# Tuning a minibinder against a HEAT repeat protein

The starting design is a helical minibinder of 73 residues, set against a HEAT repeat domain-containing protein from Gammaproteobacteria. All structures and binding effects described here are model predictions, not experimental findings.

Target sequence: MNAQEFAEVVELLKSKDAMTYEDGYFSLLGNVDRYLAELVALMQAEAEPSMRGKYIELLGDCSTKEVIPILEAELSSSHREVRFWAYSQLAHNDHPEAKEISRKYKEDNPNEDWY

Starting binder sequence: RKEEIEEIGREAAAQWEQFKKRYTPKKALQAIKRFILTHPLQNDITVNEDFDNELVRALFGDQADEVRDFVMQ

Folding the sequences together gives this model.
């Protein structure tokens, strides 16, 4: 996926139409590592919690440890949707460090209402 | 509460039929999970109870256990 194709697919993610969003999401899977910095910047600039959470879900497809502290930082969000996606992506990450962060978060926040 | 769950269920069922036409079964399950978890009514209710066996059975019938396990991962 080249930079022009990446930019076009990112516009699909902003659609309110579920089919259009899913086309964009599935096109980005397998390309997250290559565009990690760009996706992190998009996530960090997004103020709307639902959209920010969607970027966080995409970042969870990153295969390297570089994403772990980025996801961990989102556990401090004031928005439940953002905290949910950060927790979910850390809990399902293959790296033991990410799983330990999610375990400690759950231990420290036993009554957190995700929905 | 019951009425809100039924509304989410009707919308999800309609969207599920569209996802099944476009995507493979695994992708369609991922897409419906995102649709349900980002539904506007979630901001007004706790949705964890809405993913219980009753809701998923109503939407997905014989596939309910597979869908529930996938969503709850």
């Amino acid at each position: 996926m080249n930079a022009q194709e990446f930019a076009e697919v990112v516009e699909l993610l902003k659609s309110k139409d579920a089919m259009t969003y899913e086309d964009g999401y599935f096109s980005l899977l397998g390309n997250v590592d290559r565009y990690l910095a760009e996706l992190v910047a998009l996530m960090q600039a997004e103020a709307e919690p639902s959209m920010r959470g969607k970027y966080i879900e995409l970042l969870g497809d990153c295969s390297t440890k570089e994403v772990i502290p980025i996801l961990e930082a989102e556990l401090s969000s004031s928005h439940r949707e953002v905290r949910f996606w950060a927790y979910s992506q850390l809990a399902h990450n293959d790296h033991p460090e990410a799983k330990e962060i999610s375990r400690k978060y759950k231990e420290d926040n036993p009554n957190e209402d995700w929905y | 509460r019951k009425e809100e769950i039924e509304e989410i269920g009707r919308e999800a069922a309609a969207q599920w039929e569209q996802f099944k036409k476009r995507y493979t079964p695994k992708k369609a399950l991922q897409a419906i999970k995102r649709f349900i978890l980002t539904h506007p009514l979630q901001n007004d209710i706790t949705v964890n109870e809405d993913f219980d066996n009753e809701l998923v059975r109503a939407l997905f019938g014989d596939q309910a256990d597979e869908v529930r396990d996938f969503v709850m991962q």

Target residues are always labelled as such; other residues, and all mutations, belong to the binder. On helix 1, Q15 rests against target A18, F19 covers target A18, M19 and E22, and R22 forms a salt bridge with target D23. In the following loop, Y23 lies against target M19, E22 and F26 and hydrogen-bonds to target M19 and D23.

On helix 2, K27 and Q30 meet target F26, A31 meets target E22, and F35 meets target A18. R34 forms salt bridges with target E22 and E57, T38 touches target K54, and L37 sits against the aromatic target residues F84, W85 and Y115. Q42 and T46 also reach target Y115.

Each mutant is built from, and compared with, the current lead, meaning the best design so far.

## 1. Mutant Q15N/Y23S

In the presence of Q15N/Y23S, predicted binding appears greatly diminished. The mutant cannot be placed reliably on the target, so its contacts are unknown. Asparagine shortens the side chain that reached target A18, and serine lacks the bulk that tyrosine laid against target M19, E22 and F26. Lost packing is a plausible cause, though the mutations cannot be judged separately. The starting design remains the current lead.

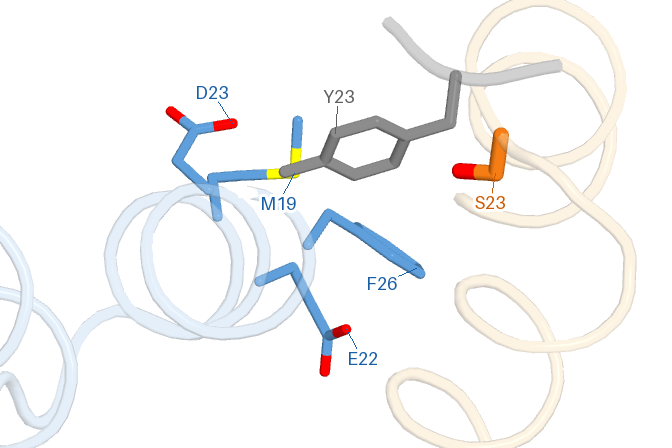
Y23S laid onto the starting pose near target M19, E22, D23 and F26, with the old side chain gray, the new one orange and target residues blue. Each close-up shows one of several predicted models, with close polar atoms joined by dashes; some don't hold up in repeat predictions, and the text doesn't count them.

## 2. Mutant Q18V/F19L

The Q18V/F19L mutant's computed affinity probably sinks far below that of the current lead. No dependable binding pose emerges. In the lead, Q18 only grazes target M19, whereas the F19 ring spreads across target A18, M19 and E22. Leucine may cover that surface poorly, and the β-branched valine may also strain helix 1. Neither mutation is kept.

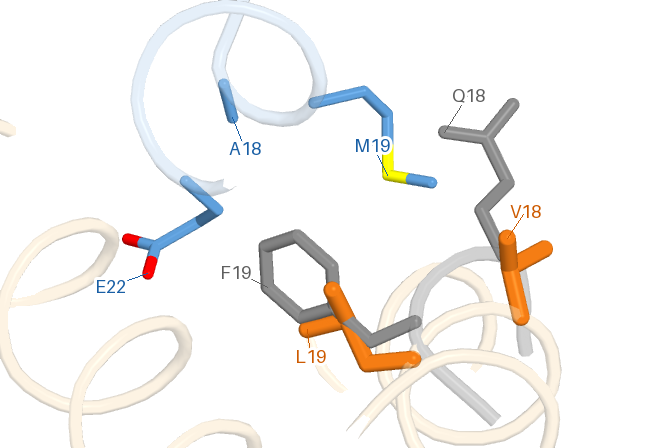
F19L and Q18V laid onto the starting pose, with target A18, M19 and E22.

## 3. Mutant Q15R/F19M/R34L

Per the model, Q15R/F19M/R34L probably impairs recognition of the target severely. The mutant's placement is uncertain, leaving only the old contacts to reason from. Leucine cannot reproduce the salt bridges from R34 to target E22 and E57, methionine replaces the flat F19 ring, and arginine brings a large charged group toward target A18. Any of these could contribute, and all are discarded.

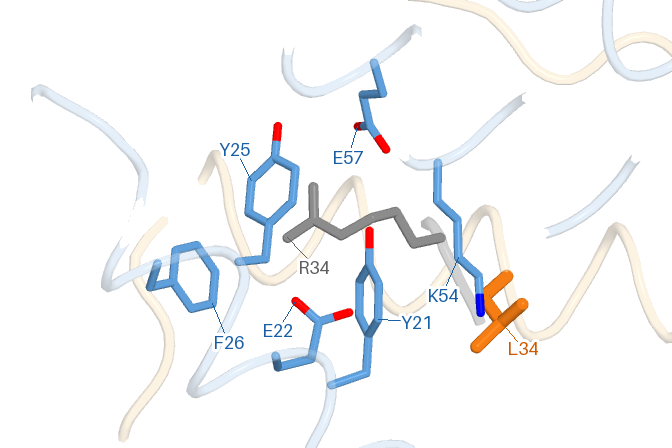
R34L superimposed on the starting pose, with target Y21, E22, Y25, F26, K54 and E57.

## 4. Mutant Y23M/R34K/L37E

With Y23M/R34K/L37E, modelled binding appears much weaker, and there is again no trustworthy pose. Lysine keeps the charge at position 34 but lacks arginine's broad, hydrogen-bonding guanidinium group. Glutamate puts a charge where L37 met target F84, W85 and Y115, and methionine removes the Y23 hydroxyl. Burying an acid among aromatic rings could be costly, but the effects are not separable. The lead is unchanged.

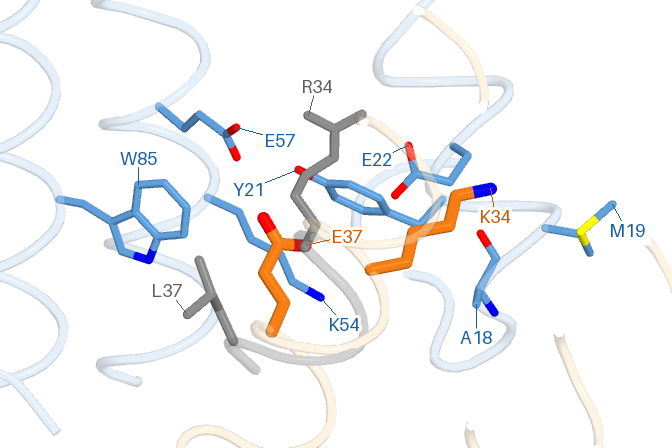
R34K and L37E laid onto the starting pose, with target residues including E22, K54, E57 and W85.

## 5. Mutant Q18A/P40V

The Q18A/P40V mutant's predicted affinity probably rises far above that of the current lead. Neither new side chain makes much contact: binder A18 brushes target M19, as glutamine did, and V40 just reaches target R80, where proline had no lasting contact. The gains lie elsewhere, as L41 settles against target E81 and F84 and R34 adds packing against target E22.

Proline lacks the backbone NH used in helical hydrogen bonding, while alanine favors helices, so the pair may act by steadying helices 1 and 2. Both mutations are carried into the new lead.

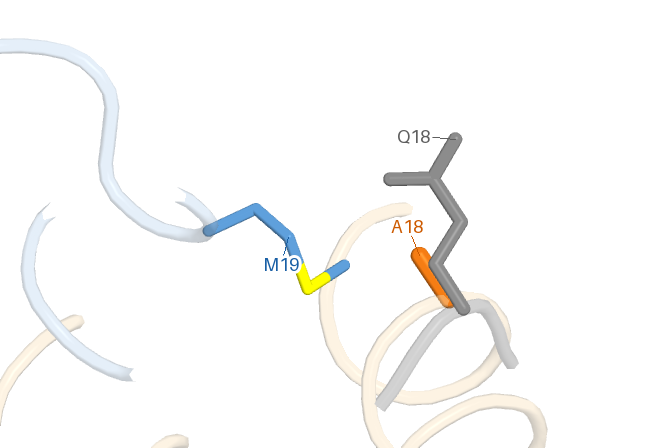
Q18A beside target M19.

## 6. Mutant E54P/Q63D/Q73S

According to the model, E54P/Q63D/Q73S probably enhances recognition of the target. Positions 54 and 63, in helices 4 and 5, have no persistent target contact before or after. At the C-terminus, the backbone hydrogen bonds from Q73 to target H92 and Y115 give way to a glancing contact between S73 and target Y115.

Q15 gains packing against target A18, but packing is lost between R34 and target E22, L41 and target W85, and Q42 and target S50. These contacts do not explain the improvement. The triple mutant becomes the current lead.

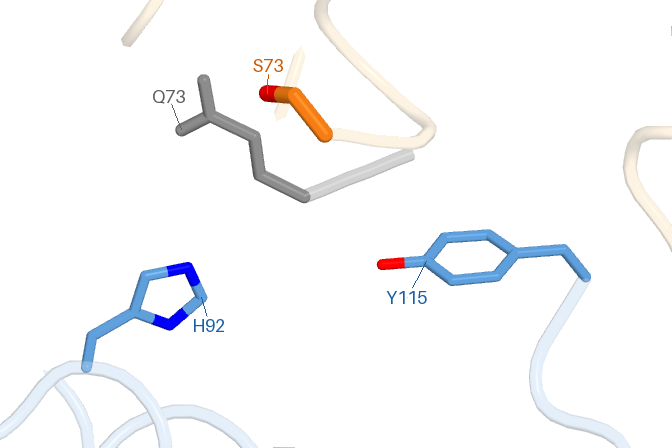
Q73S with target H92 and Y115.

## 7. Mutant K26E/M72K

In the presence of K26E/M72K, predicted binding appears essentially unaffected. Position 26, on helix 2, makes no stable contact with either charge. On helix 5, K72 lies against target Y115 as methionine did, perhaps because lysine's long hydrocarbon stem offers a similar surface. The pair is not adopted.

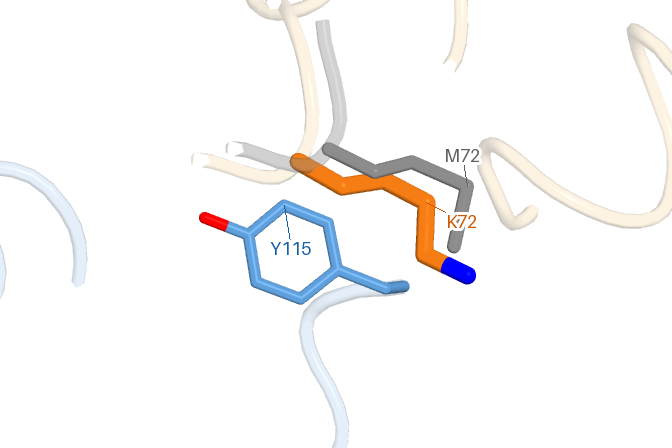
M72K beside target Y115.

## 8. Mutant D50F/M72K

The D50F/M72K mutant's modelled affinity probably climbs above that of the current lead. K72 again preserves the contact with target Y115, and L41 gains packing against target W114. Position 50, in helix 3, has no sustained target contact as either aspartate or phenylalanine.

Because M72K brought no gain alongside K26E, D50F is the likelier contributor, perhaps through the binder's own fold, although it is not tested alone. Both mutations join the lead.

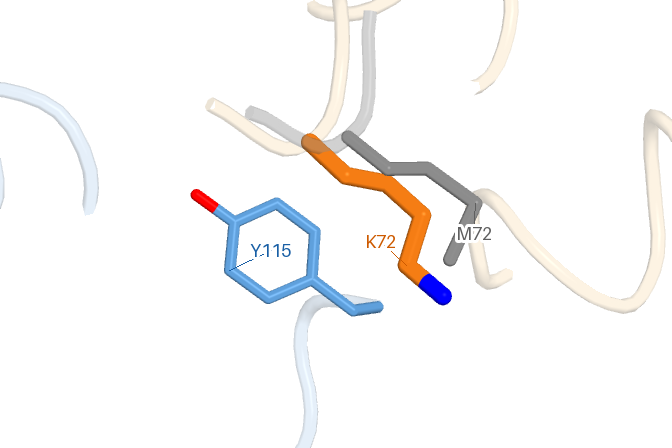
M72K against target Y115.

## 9. Mutant F19W/L37V

Per the model, F19W/L37V probably weakens recognition sharply. The partners are unchanged: W19 meets target A18, M19 and E22, and V37 meets target F84 and W85. Nearby, K33 gains contact with target W85, while Y23 loses its hydrogen bond to the backbone of target M19. The larger indole may displace Y23, and the shorter valine may fit the aromatic patch less snugly. Keeping the same neighbors does not guarantee the same fit, and the lead stands.

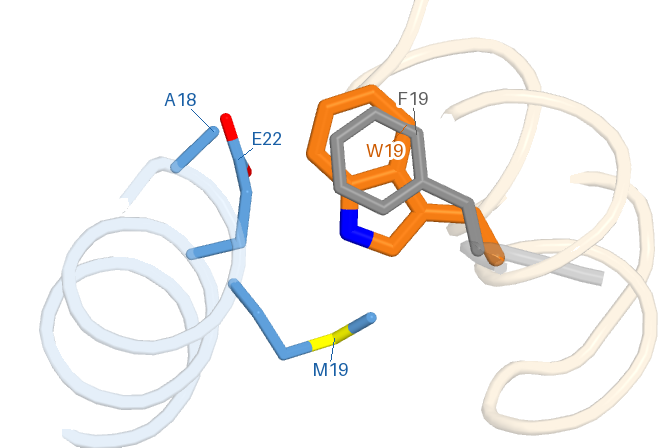
F19W with target A18, M19 and E22.

## 10. Mutant A18V/Y23M

With A18V/Y23M in place, computed binding appears about the same. V18, like alanine, only skims target M19. M23 packs against target M19, E22 and F26 but lacks tyrosine's hydrogen bonds to target M19 and D23. The R22 salt bridge to target D23 and the Q42 hydrogen bond to target S50 also disappear.

Packing by a long, flexible side chain may make up for the polar losses. This suggests that Y23M was not the main problem in mutant 4. The lead is retained.

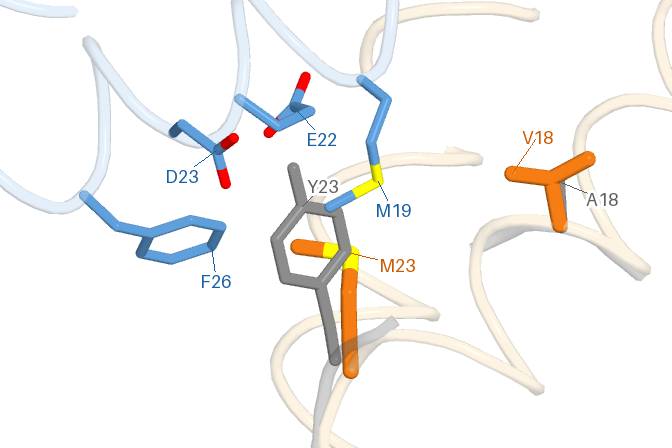
Y23M and A18V with target M19, E22, D23 and F26.

## 11. Mutant R22F/Q30I

The R22F/Q30I mutant's expected affinity probably falls below that of the current lead. F22 still touches target M19 but cannot form the salt bridge with target D23. I30 keeps glutamine's contact with target F26, and R34 gains one with target Y21. The lost charge pair may matter, but mutant 10 loses it without a net penalty, so it is unlikely to be the whole explanation. Both mutations are dropped.

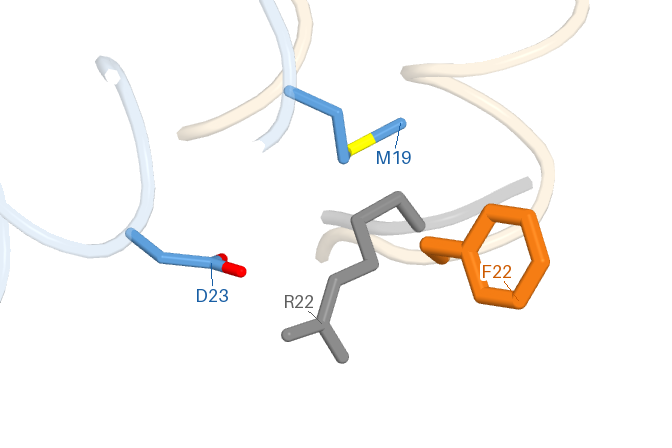
R22F with target M19 and D23.

## 12. Mutant A31S/V40I/S73T

The model indicates that A31S/V40I/S73T probably impairs recognition. I40 stays at the fringe of target R80, and T73 at the fringe of target H92 and Y115. The clearest change is on helix 2, where S31 gains a hydrogen bond to target E22 but loses alanine's packing against target F26. A hydroxyl must shed water to enter an interface, and the new bond may not repay that cost. The mutant is set aside.

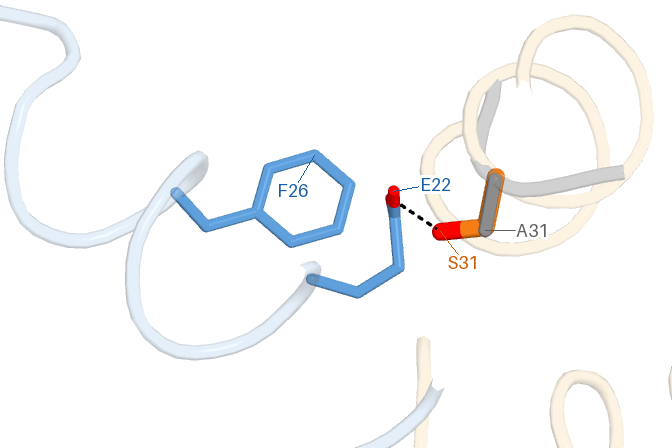
A31S with target E22 and F26.

## 13. Mutant F19L/Y23L/K27R

In the presence of F19L/Y23L/K27R, predicted binding appears strongly diminished. R27 keeps lysine's contact with target F26, but each leucine reaches only target M19. Position 19 thus lets go of target A18 and E22, while position 23 gives up target E22 and F26 along with its hydrogen bonds. R22 loses its salt bridge and Q30 leaves target F26, although R34 gains target Y21.

Leucine is hydrophobic but seems too short to replace these rings, consistent with F19L in mutant 2. Nothing is carried forward.

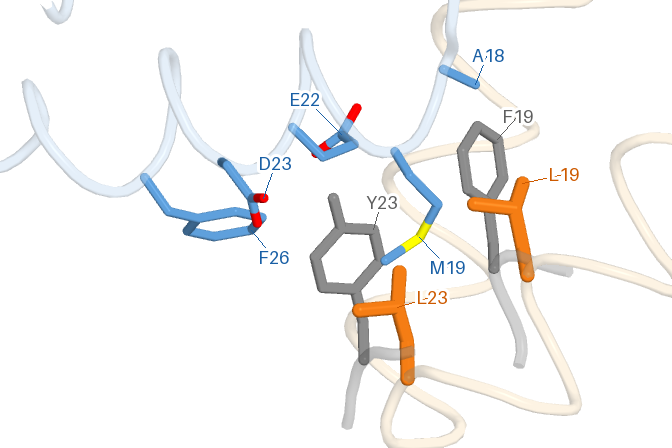
Y23L and F19L with target A18, M19, E22, D23 and F26.

## 14. Mutant Y23T/N48D

The Y23T/N48D mutant's computed affinity probably drops far below that of the current lead. T23 touches only target M19, without tyrosine's hydrogen bonds or its reach to target E22 and F26. On helix 3, the lead's N48 hydrogen-bonds to the backbone of target Y115 through both its main chain and its side chain; D48 retains only the packing.

R22 switches its salt bridge from target D23 to target D17, Q15 leaves target A18, and F19 leaves target E22. New contacts from R34 to target Y21 and from T46 to target D113 apparently fail to offset disruption at both ends of the interface. The lead holds.

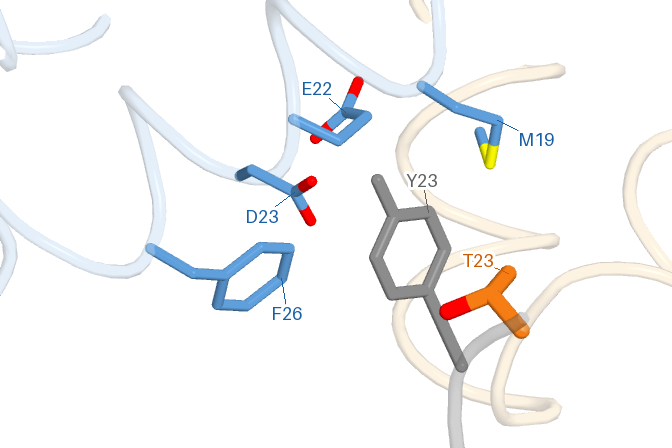
Y23T with target M19, E22, D23 and F26.

## 15. Mutant F35Q/S73T

Per the model, F35Q/S73T probably reduces recognition of the target. Q35 still meets target A18, and T73 remains marginal to target H92 and Y115. R34 even gains packing against target E22, and Q42 against target S50, so lost contacts do not explain the result. A polar amide may simply suit the methyl group of target A18 less well than a phenyl ring does. Neither mutation is retained.

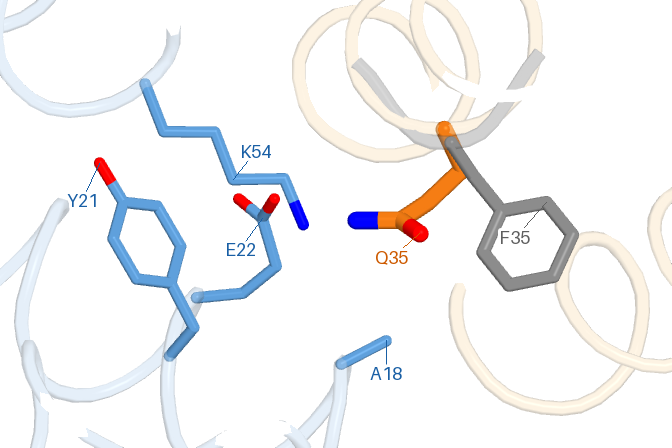
F35Q with target A18, Y21, E22 and K54.

## 16. Mutant F35R/K72R

With F35R/K72R, modelled binding appears diminished. R72 lies against target Y115 as lysine did. R35 maintains contact with target A18 but brings its positive charge close to target K54, and Q15 slips away from target A18. Charge repulsion and the loss of a nonpolar ring are both plausible causes. The lead stays as it is.

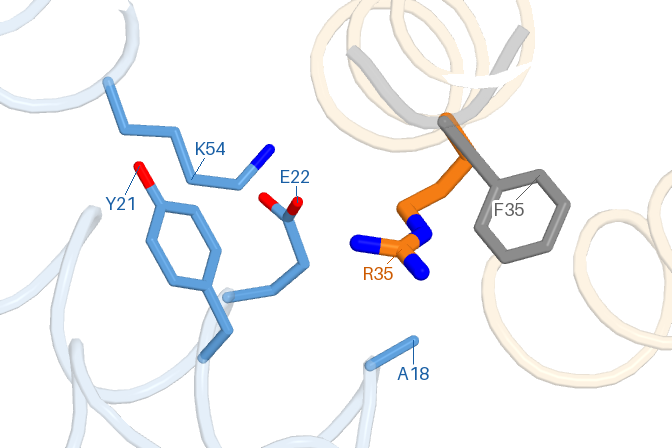
F35R with target A18, Y21, E22 and K54.

## 17. Mutant A18V/R34I

The A18V/R34I mutant's predicted affinity probably sinks far below that of the current lead. V18 now packs against target M19. I34 rests on target E22, Y25 and E57, but arginine's salt bridges and its contact with target W85 are gone. Y23 loses its bond to the backbone of target M19, while new hydrogen bonds join Q30 to target E57 and the S73 backbone to target H92.

Since A18V is tolerated in mutant 10, the likelier cause is leaving the target's glutamates without their positive partner. The pair is rejected.

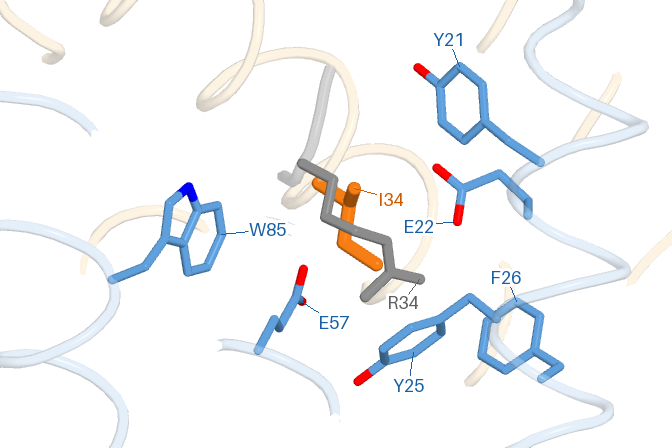
R34I with target Y21, E22, Y25, F26, E57 and W85.

## 18. Mutant K27Y/F35W

In the model, K27Y/F35W probably impairs recognition. Y27 keeps the contact with target F26 and adds packing and hydrogen bonds to target E22. However, Y23 and Q30 both lose target F26, and Y23 no longer bonds to the backbone of target D23. W35, despite its size, hardly reaches target A18. The larger rings may crowd an already well-fitted surface, and the lead is kept.

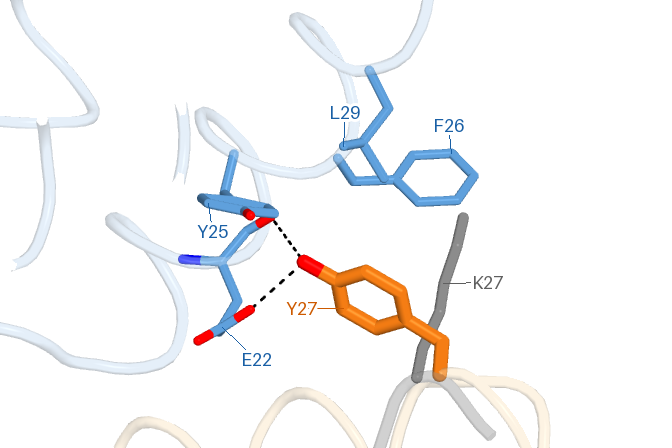
K27Y with target E22, Y25, F26 and L29.

## 19. Mutant R34M/K72M

In the presence of R34M/K72M, computed binding appears greatly reduced. Position 72 returns to its original methionine and still meets target Y115. M34 packs against target Y21, E22 and Y25, but forms no salt bridges and no longer reaches target E57 or W85. As with leucine and isoleucine here, nonpolar packing seems a poor substitute for arginine's charge pairing. Neither mutation is adopted.

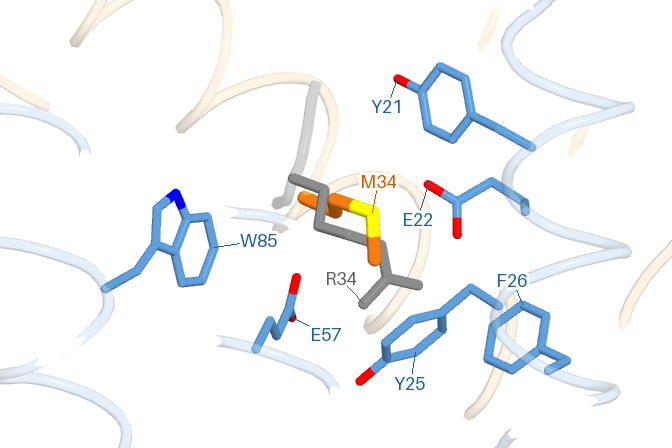
R34M with target Y21, E22, Y25, F26, E57 and W85.

## The final design

The best design overall is mutant 8, which carries Q18A/P40V/D50F/E54P/Q63D/M72K/Q73S. It is predicted to bind far better than the starting design, and its interface is modelled with confidence.

Final binder sequence: RKEEIEEIGREAAAQWEAFKKRYTPKKALQAIKRFILTHVLQNDITVNEFFDNPLVRALFGDDADEVRDFVKS

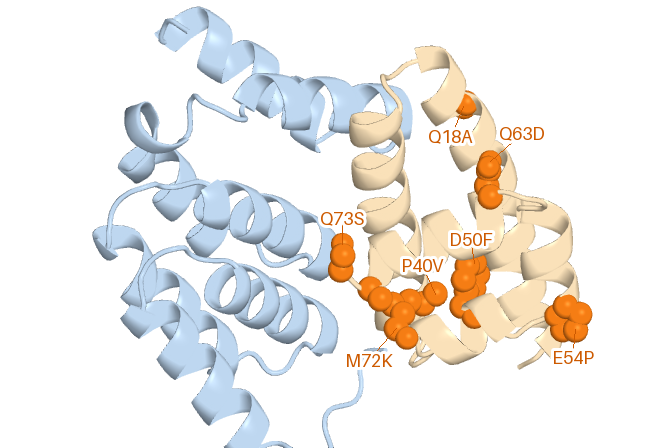
The whole final complex, with the target pale blue, the binder pale orange and the side chains that differ from the start as orange spheres.

## What this target wants from a binder

The predictions favor arginine at position 34, pairing with target E22 and E57. Every mutant that replaces it fares far worse, including the one with lysine, although each carries other mutations too.

Along the target helix bearing A18, M19, E22 and F26, they favor closely matched nonpolar surfaces: phenylalanine at binder positions 19 and 35, alanine at 31, and a side chain at 23 long enough to reach target F26. Tyrosine serves there, and methionine appears tolerable. R22 supplies a complementary charge for target D23.

Toward the target's C-terminus, the favored design sets L37 against target F84 and W85, and L41 against target E81, F84 and W114. D44 pairs with target R80, while V47 and N48 hydrogen-bond to the backbone of target W114 and Y115, respectively. Lysine or methionine at 72 can lie against target Y115.

The predictions argue against short side chains at 23, resized ones at 19, polar or positive ones at 35, added bulk at 27 and 35, and acids at 37 or 48, all inferred from combined mutations. The predicted gains come from mutants that leave the central side chains in place and alter the rim or body of the binder, most markedly the one that puts alanine in helix 1 and removes the proline at position 40 of helix 2.